Student: What is the target, and where does the binder sit?

Tutor: It is proteasome assembly chaperone 1 from Braconidae, possibly just one domain of it. A nanobody sits against two helices and a neighboring strand and loops. Every structure and outcome here comes from prediction, not experiment.

Student: These are the sequences.

Target: MSGLFGEIVHPSSRAFWNEDDEEDDVGFDDAAKFTLEWSQDIPKKFNTLIVAETHLIVDFVKDYVLNTSENICNIKLSGSKNPSGIFKINDDLYVCTVSADVDLTVAGDFVESIHDVLMKTDNIIALTCNHISQLKTSVESLEPSFMRSLSTKKVSDIQKKFSPALKQPNIVSGVSAGVVAYSEAMNLSATLNVLYLDGFEFDSETIQPLINIFEKLIKIKLTKFTTKKTNFNKGNLYM

Starting nanobody: EVQLVESGGGVVQPGGSLRLSCVASRIIDDSNFMAWYRQTPGNQRDWLATILNGVFKLYADSVKGRFTVSRDNAKNTVYLQMNSLRPEDTALYYCRDIFLGYWGQGTLVTVSS

Backbone model:
Amino acid sequence: MSGLFGEIVHPSSRAFWNEDDEEDDVGFDDAAKFTLEWSQDIPKKFNTLIVAETHLIVDFVKDYVLNTSENICNIKLSGSKNPSGIFKINDDLYVCTVSADVDLTVAGDFVESIHDVLMKTDNIIALTCNHISQLKTSVESLEPSFMRSLSTKKVSDIQKKFSPALKQPNIVSGVSAGVVAYSEAMNLSATLNVLYLDGFEFDSETIQPLINIFEKLIKIKLTKFTTKKTNFNKGNLYM
Amino acid sequence: EVQLVESGGGVVQPGGSLRLSCVASRIIDDSNFMAWYRQTPGNQRDWLATILNGVFKLYADSVKGRFTVSRDNAKNTVYLQMNSLRPEDTALYYCRDIFLGYWGQGTLVTVSS
């Protein structure tokens, strides 16, 4: 077993490669791009891990799921101010929030930096969103928002059918796509869920497919603390 | 009904290099998660590398730094560049479309002095 699967061993600063990184093989500045800073002992098992990506999904999770949950790991990108995080919701549920500072050029490095966490997880649920125009279809009569999914072979049939499958030739990208690709390669249970909508913020109808993932698939009760703050701020903004 | 055909395998000395190709019978693009695996006798297939597009690449720890995956969508081809080869890299190498589940027939790489 390589050190990448060890409990507290970090990837070597000289151990990242792709075609664009050929010159980095000389090792003069091969510092690791991501650093995991655990605030407690690393859990031996993560039962269910949610990987939340994109501004809209991450904001939803912060507002409705994290509440006062304990941040157990900061995932820092070198030269970046806004870390990603892993939060413990309860003994059976953890949430990884992907910082907006993690762009497509480092998304693979991010997935590699958390591979030990993925390997310790029984059920991985990646959440992201796309604009409805990104769905390759000629049919216009879609609902105001909807979920499409891509599951690894190991996911149960019941979970695979929770949302309609995302069909070719639709493109997925980013950390959430990398998580499901890594998980299939390593024979892990993972589902990528992509919320398609035509807006920049949720309303009572467009938020519902995401609520269904948490309440009906994951079976947790969502919090509503930010609803009260939002109404107060909205009332103070005249003009 | 996608066929994947690997080629470029052969015999090479330790420390040598080899480039494998995987040609698909249908158009592949950035919506296809393409991967390389290898298998030694009596063992299950080991994942080596995955590519989604020219930027998103993942590698197994055992090959990171020595192998590079790439793709040329205009040629419907995925490549595995293997450098600093070792005797333990001797295996049958497979290309796979991960989510559609298609496998190639494999190409044999032998690293021996």

How do I tell their residues apart?

Tutor: Numbering runs sequentially along each chain, without an antibody scheme. In this discussion, residues up to 100 are the binder's and higher ones the target's.

Student: What about S31Q? In CDR1, S31 hydrogen-bonds to target Q168, including through backbone, and touches P169 and I171.

Tutor: Predicted affinity falls. The binder shifts and Q31 keeps only I171, probably being too long to preserve the bonding geometry.

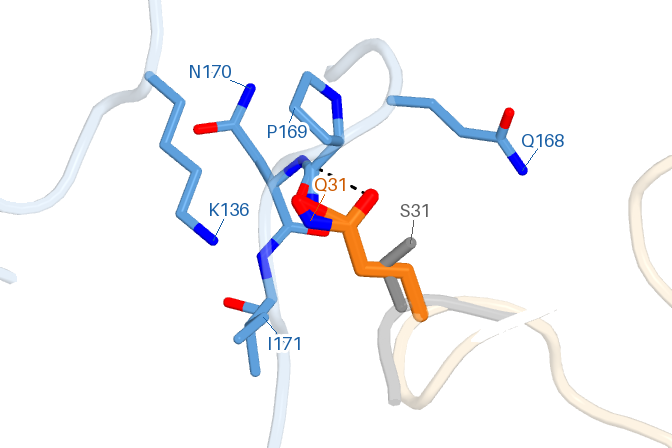
S31Q near target Q168, P169 and I171, with the old side chain gray, the new one orange and target residues blue. These views use one predicted model apiece and draw its polar contacts as dashes; a bond that most other predictions lack is treated as absent in the text.

Student: And F33I? That CDR1 ring lies against target L150, V172, A177 and A181.

Tutor: Here predicted affinity rises, and F33I is carried forward. I33 touches only A181, but the binder resettles: F56 reaches G174, L58 reaches G178, and K64 forms a salt bridge with D109. Less bulk may let CDR2 sit closer.

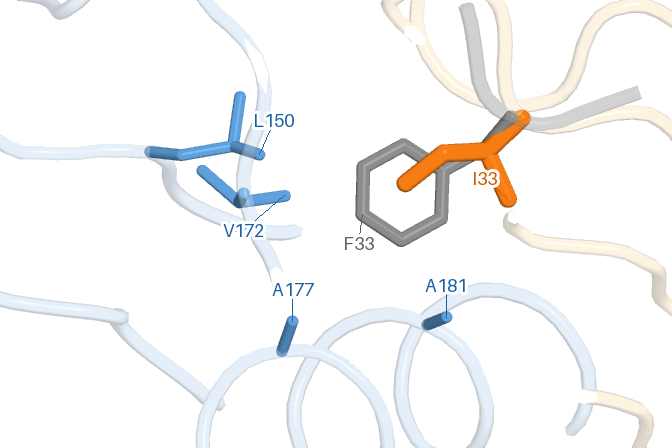
F33I with target L150, V172, A177 and A181.

Student: L58G removes a CDR2 side chain that meets G108, V111, G178 and Y182.

Tutor: Predicted affinity falls sharply against the best design so far, and no reliable binding arrangement emerges. Leucine likely anchors the binder across both helices, where glycines leave room for it.

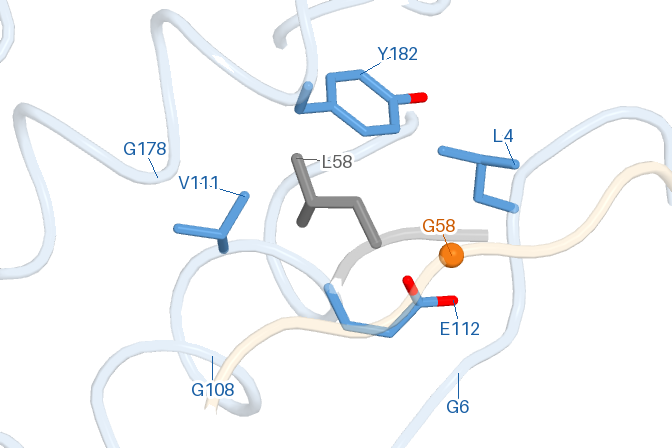
L58G with target G108, V111, G178 and Y182.

Student: In CDR3, L100 only grazes Q168. What does L100F do?

Tutor: It brings a large fall in predicted affinity. F100 rests against Q168, but the binder moves, S31 loses its hydrogen bonds there, and D30 leaves I171. The ring seems to displace a more valuable interaction.

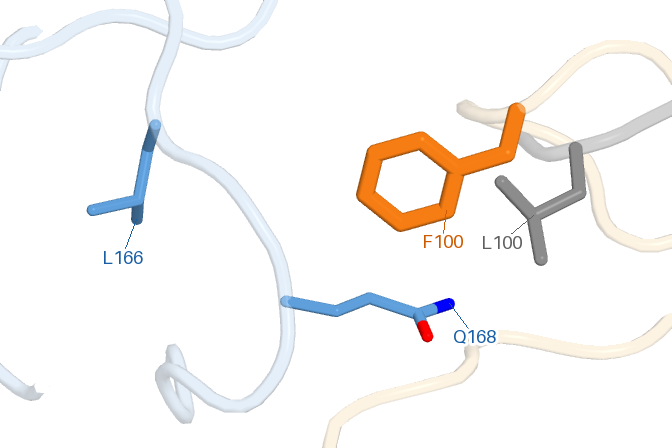
L100F beside target L166 and Q168.

Student: R96 forms a salt bridge with target E184 but lies near the positive K153. How does R96E fare?

Tutor: Predicted affinity falls. E96 pairs with K153 instead, while I33 loses A181, L58 loses G178, and Y59 loses its backbone hydrogen bond to E112. Binder D61 also ends up near the like-charged E112. Pairing with E184 apparently positions the binder better.

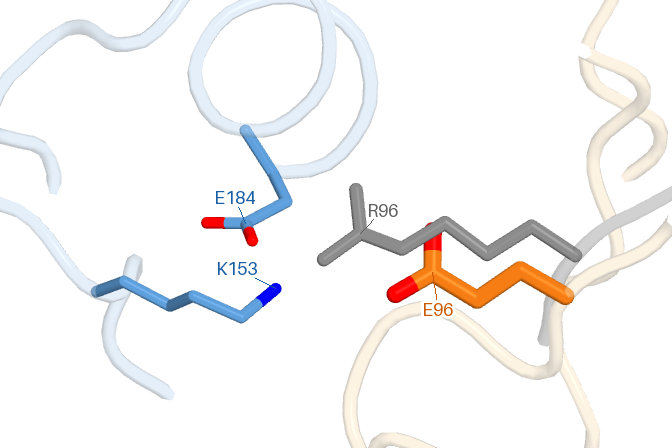
R96E with target K153 and E184.

Student: What of F99I? This CDR3 ring contacts L150, T152, V180, A181 and E184.

Tutor: The fall in predicted affinity is steep. I99 just brushes L150, and the shifted binder loses contacts as distant as W47 with M186. Isoleucine probably cannot span the patch between strand and helix.

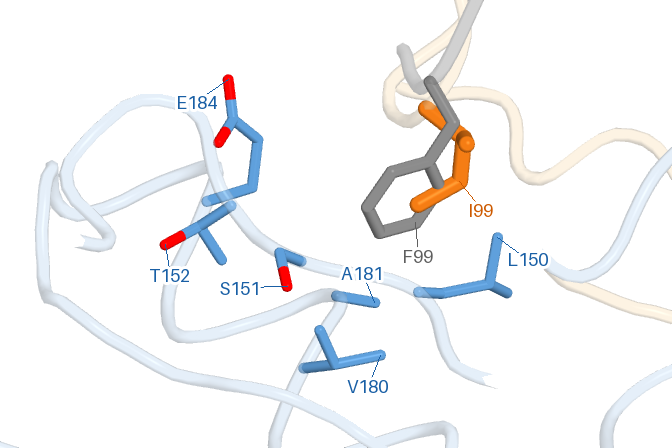
F99I with target L150, T152, V180, A181 and E184.

Student: F56M changes a CDR2 ring lying over A107, G108, G174 and G178.

Tutor: Predicted affinity rises, making F33I/F56M the best design so far. M56 touches the same residues, so the contacts don't explain the gain. A flexible chain may follow this glycine-rich surface more closely.

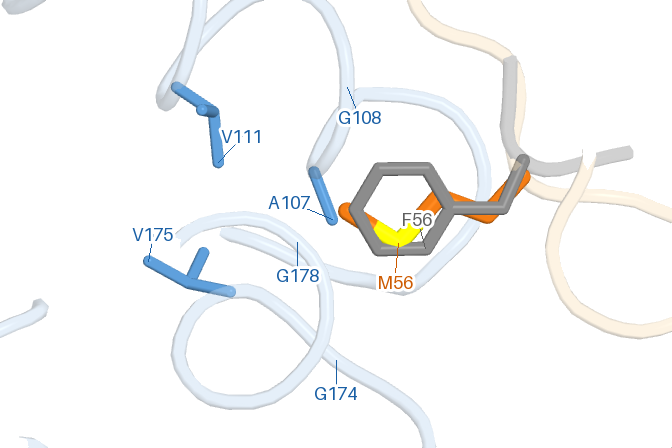
F56M with target A107, G108, G174 and G178.

Student: How about S31Y, replacing the serine bonded to Q168?

Tutor: Predicted affinity falls a long way. Y31 still touches P169 and I171, but the hydrogen bonds vanish and the binder shifts. As with glutamine, size looks like the problem.

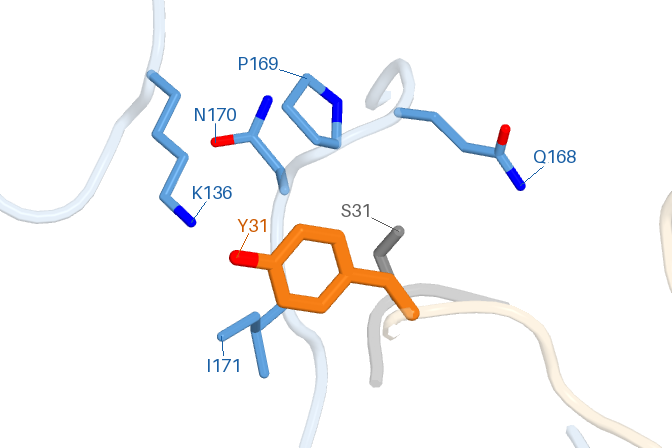
S31Y near target Q168, P169 and I171.

Student: S31H/F99V alters both that serine and the ring against L150, V180, A181 and E184.

Tutor: This candidate's predicted affinity falls heavily. H31 keeps only I171, and V99 merely skims Q168. The shifted binder gains a hydrogen bond from N53 to the V172 backbone, which evidently doesn't compensate. Either mutation could be costly.

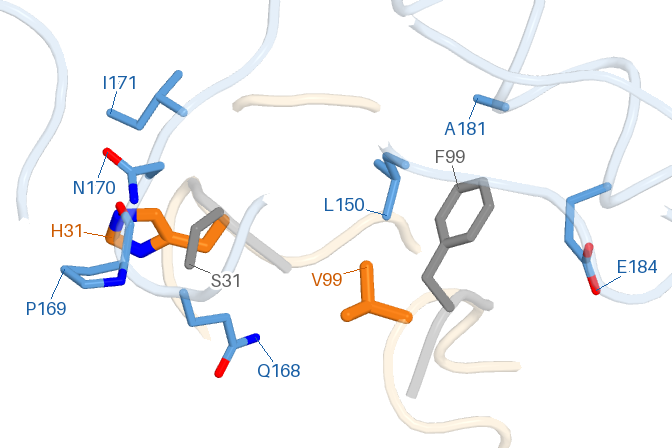
S31H/F99V with target L150, Q168, I171, A181 and E184.

Student: And D30T/L52I? D30 touches I171, while L52 in CDR2 covers A177 and A181.

Tutor: Predicted affinity falls. T30 has no lasting contact and I52 keeps only A177. S31 also loses a hydrogen bond to Q168, and L58 loses Y182. Both replacements branch near the backbone and may fit poorly, but their effects can't be separated.

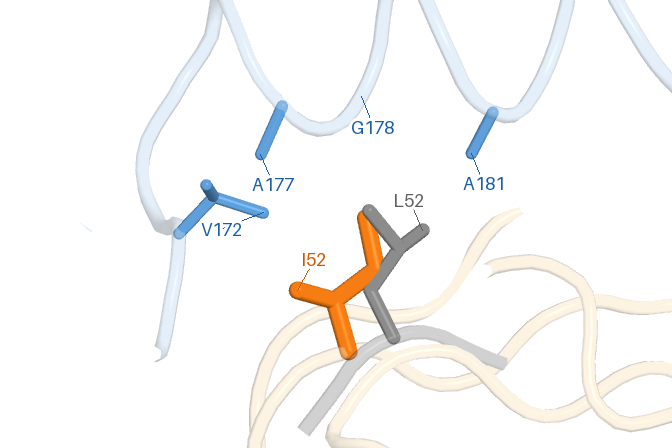
L52I with target V172, A177, G178 and A181.

Student: I98F/L100I changes CDR3 residues touching E184 and Q168, respectively.

Tutor: Predicted affinity holds about level, so neither is kept. F98 adds L150 and I100 loses steady contact. As the binder shifts, N53 bonds to V172, but the R96 salt bridge and the backbone bond between S31 and Q168 disappear. Gains and losses may cancel.

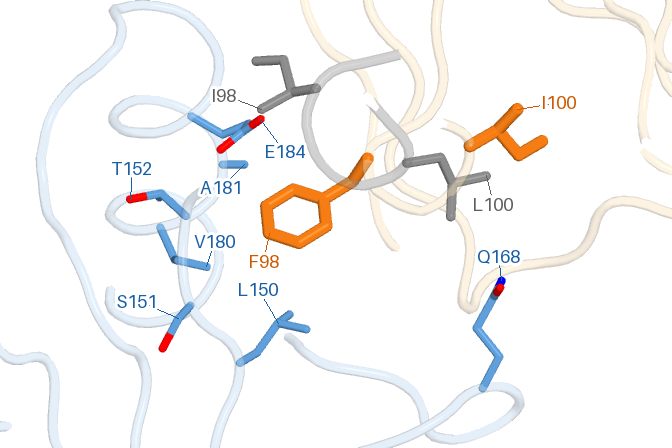
I98F/L100I with target L150, Q168 and E184.

Student: What about L52W/I98F, enlarging the leucine over A177 and A181 and the isoleucine beside E184?

Tutor: A large fall in predicted affinity follows. W52 trades A181 for G178, and F98 adds L150 and V180. The binder moves, costing S31 its Q168 bonds and L58 its G178 contact. Crowding by tryptophan is plausible, since I98F was tolerated in another pairing, though neither is isolated.

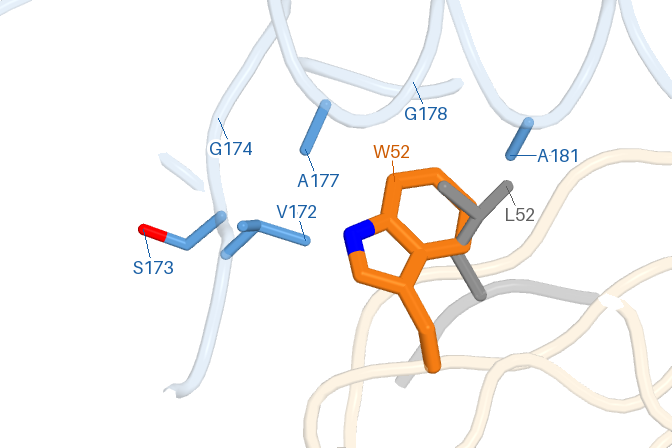
L52W with target V172, G174, A177 and G178.

Student: L52V/Y59W shortens that leucine and replaces the tyrosine whose backbone bonds to E112.

Tutor: Predicted affinity falls. V52 only grazes V172, A177 and A181, and W59 hardly meets E112. New contacts from N53, I98 and F99 don't offset this. Valine may be too short, but either mutation could be responsible.

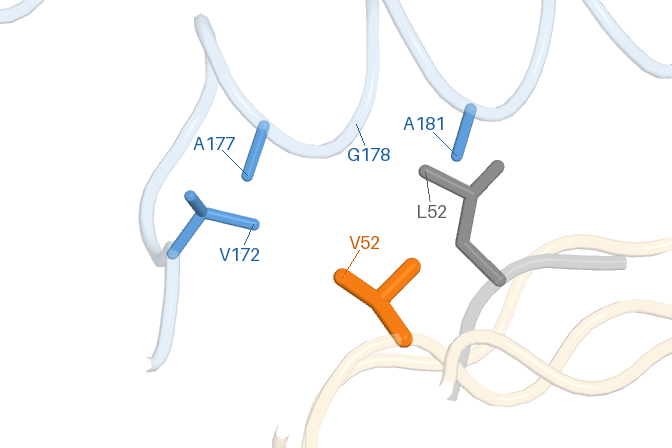
L52V with target V172, A177 and A181.

Student: How does S31Q do on the F33I/F56M background, where serine still bonds to Q168?

Tutor: Once more, predicted affinity falls. Q31 touches only P169, and D30 loses I171, although N53 gains V172 and S173. Losing the Q168 bonds is again the likely cause.

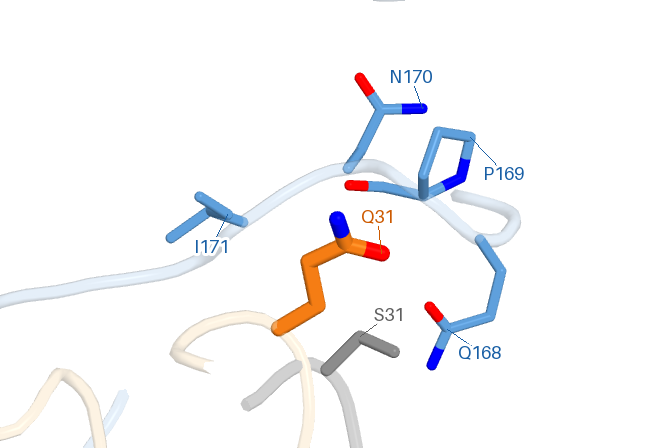
S31Q with target Q168, P169, N170 and I171.

Student: T50S trims a residue in faint contact with A181.

Tutor: Predicted affinity is essentially unchanged, and T50 stays. S50 makes no steady contact, suggesting the missing methyl group contributes little.

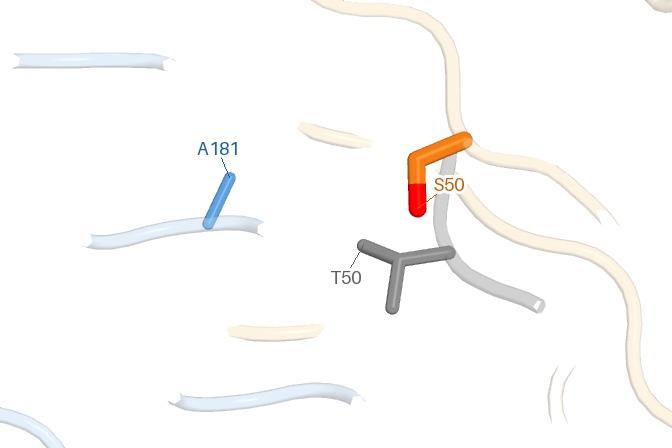
T50S beside target A181.

Student: And R96W, replacing the arginine paired with E184?

Tutor: Predicted affinity falls markedly. W96 only brushes K153 and E184, and the displaced binder loses contacts at S31, L52 and L58. Like glutamate, tryptophan cannot supply the positive charge that E184 seems to need.

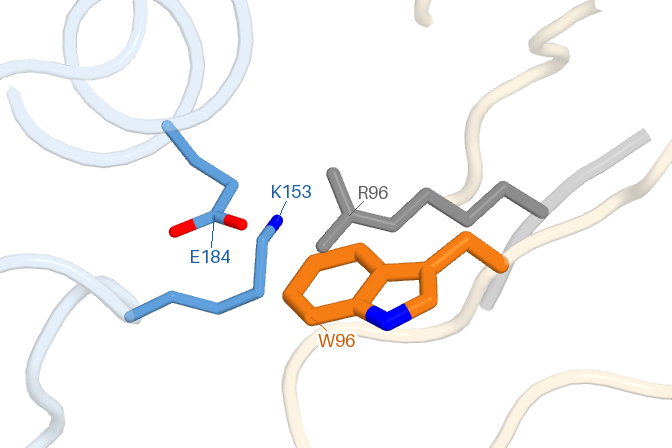
R96W with target K153 and E184.

Student: What about G54P/L58F? G54 has no steady contact, and L58 meets G108, V111, G178 and Y182.

Tutor: Predicted affinity rises, and both are kept. P54 stays clear of the target, while F58 retains leucine's partners and adds E112. I98 gains A181 and F99 gains S151, though D30 loses I171, W47 loses Y182 and Y59 loses its E112 bond. The ring may fill the space better and proline may stiffen CDR2, but neither can be credited alone.

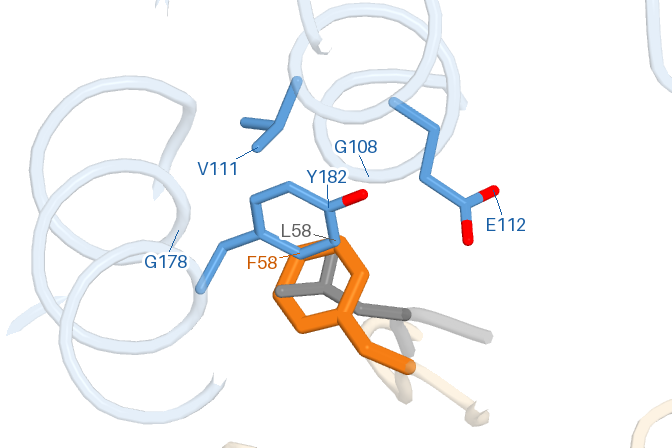
L58F with target G108, V111, E112, G178 and Y182.

Student: Which design is best overall?

Tutor: F33I/G54P/F56M/L58F, with a confidently modelled interface and predicted affinity far above the start.

Its sequence: EVQLVESGGGVVQPGGSLRLSCVASRIIDDSNIMAWYRQTPGNQRDWLATILNPVMKFYADSVKGRFTVSRDNAKNTVYLQMNSLRPEDTALYYCRDIFLGYWGQGTLVTVSS

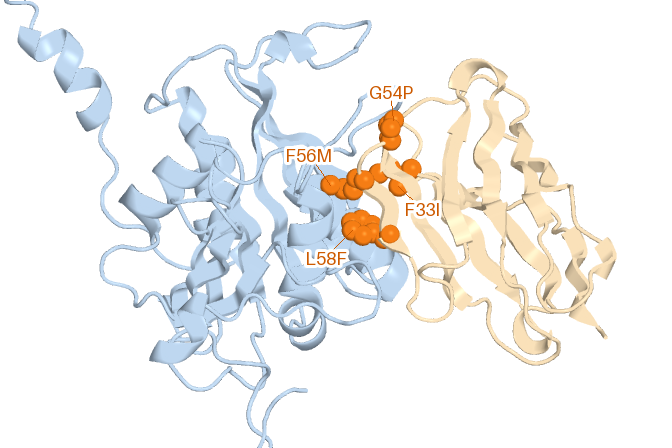
The final complex, with the target pale blue, the binder pale orange and side chains that differ from the start as orange spheres.

Student: So what does this target want from a binder?

Tutor: The predictions favor hydrophobic side chains fitted to its helices: a large one at binder position 58 against V111 and Y182, methionine at 56 over the glycines, and isoleucine rather than phenylalanine at 33. Leucine at 52 looks suitable, though its replacements appear only in pairs. F99 supplies a ring against L150 and V180, and framework W47 covers A185 and M186.

On the polar side, they favor a small serine at 31 bonded to Q168 and arginine at 96 paired with E184, while K64 pairs with E112. They argue against enlarging 31, stripping 58, shrinking 99, removing the positive charge at 96, or putting a ring at 100. An added contact is predicted to offer little when it displaces these anchors.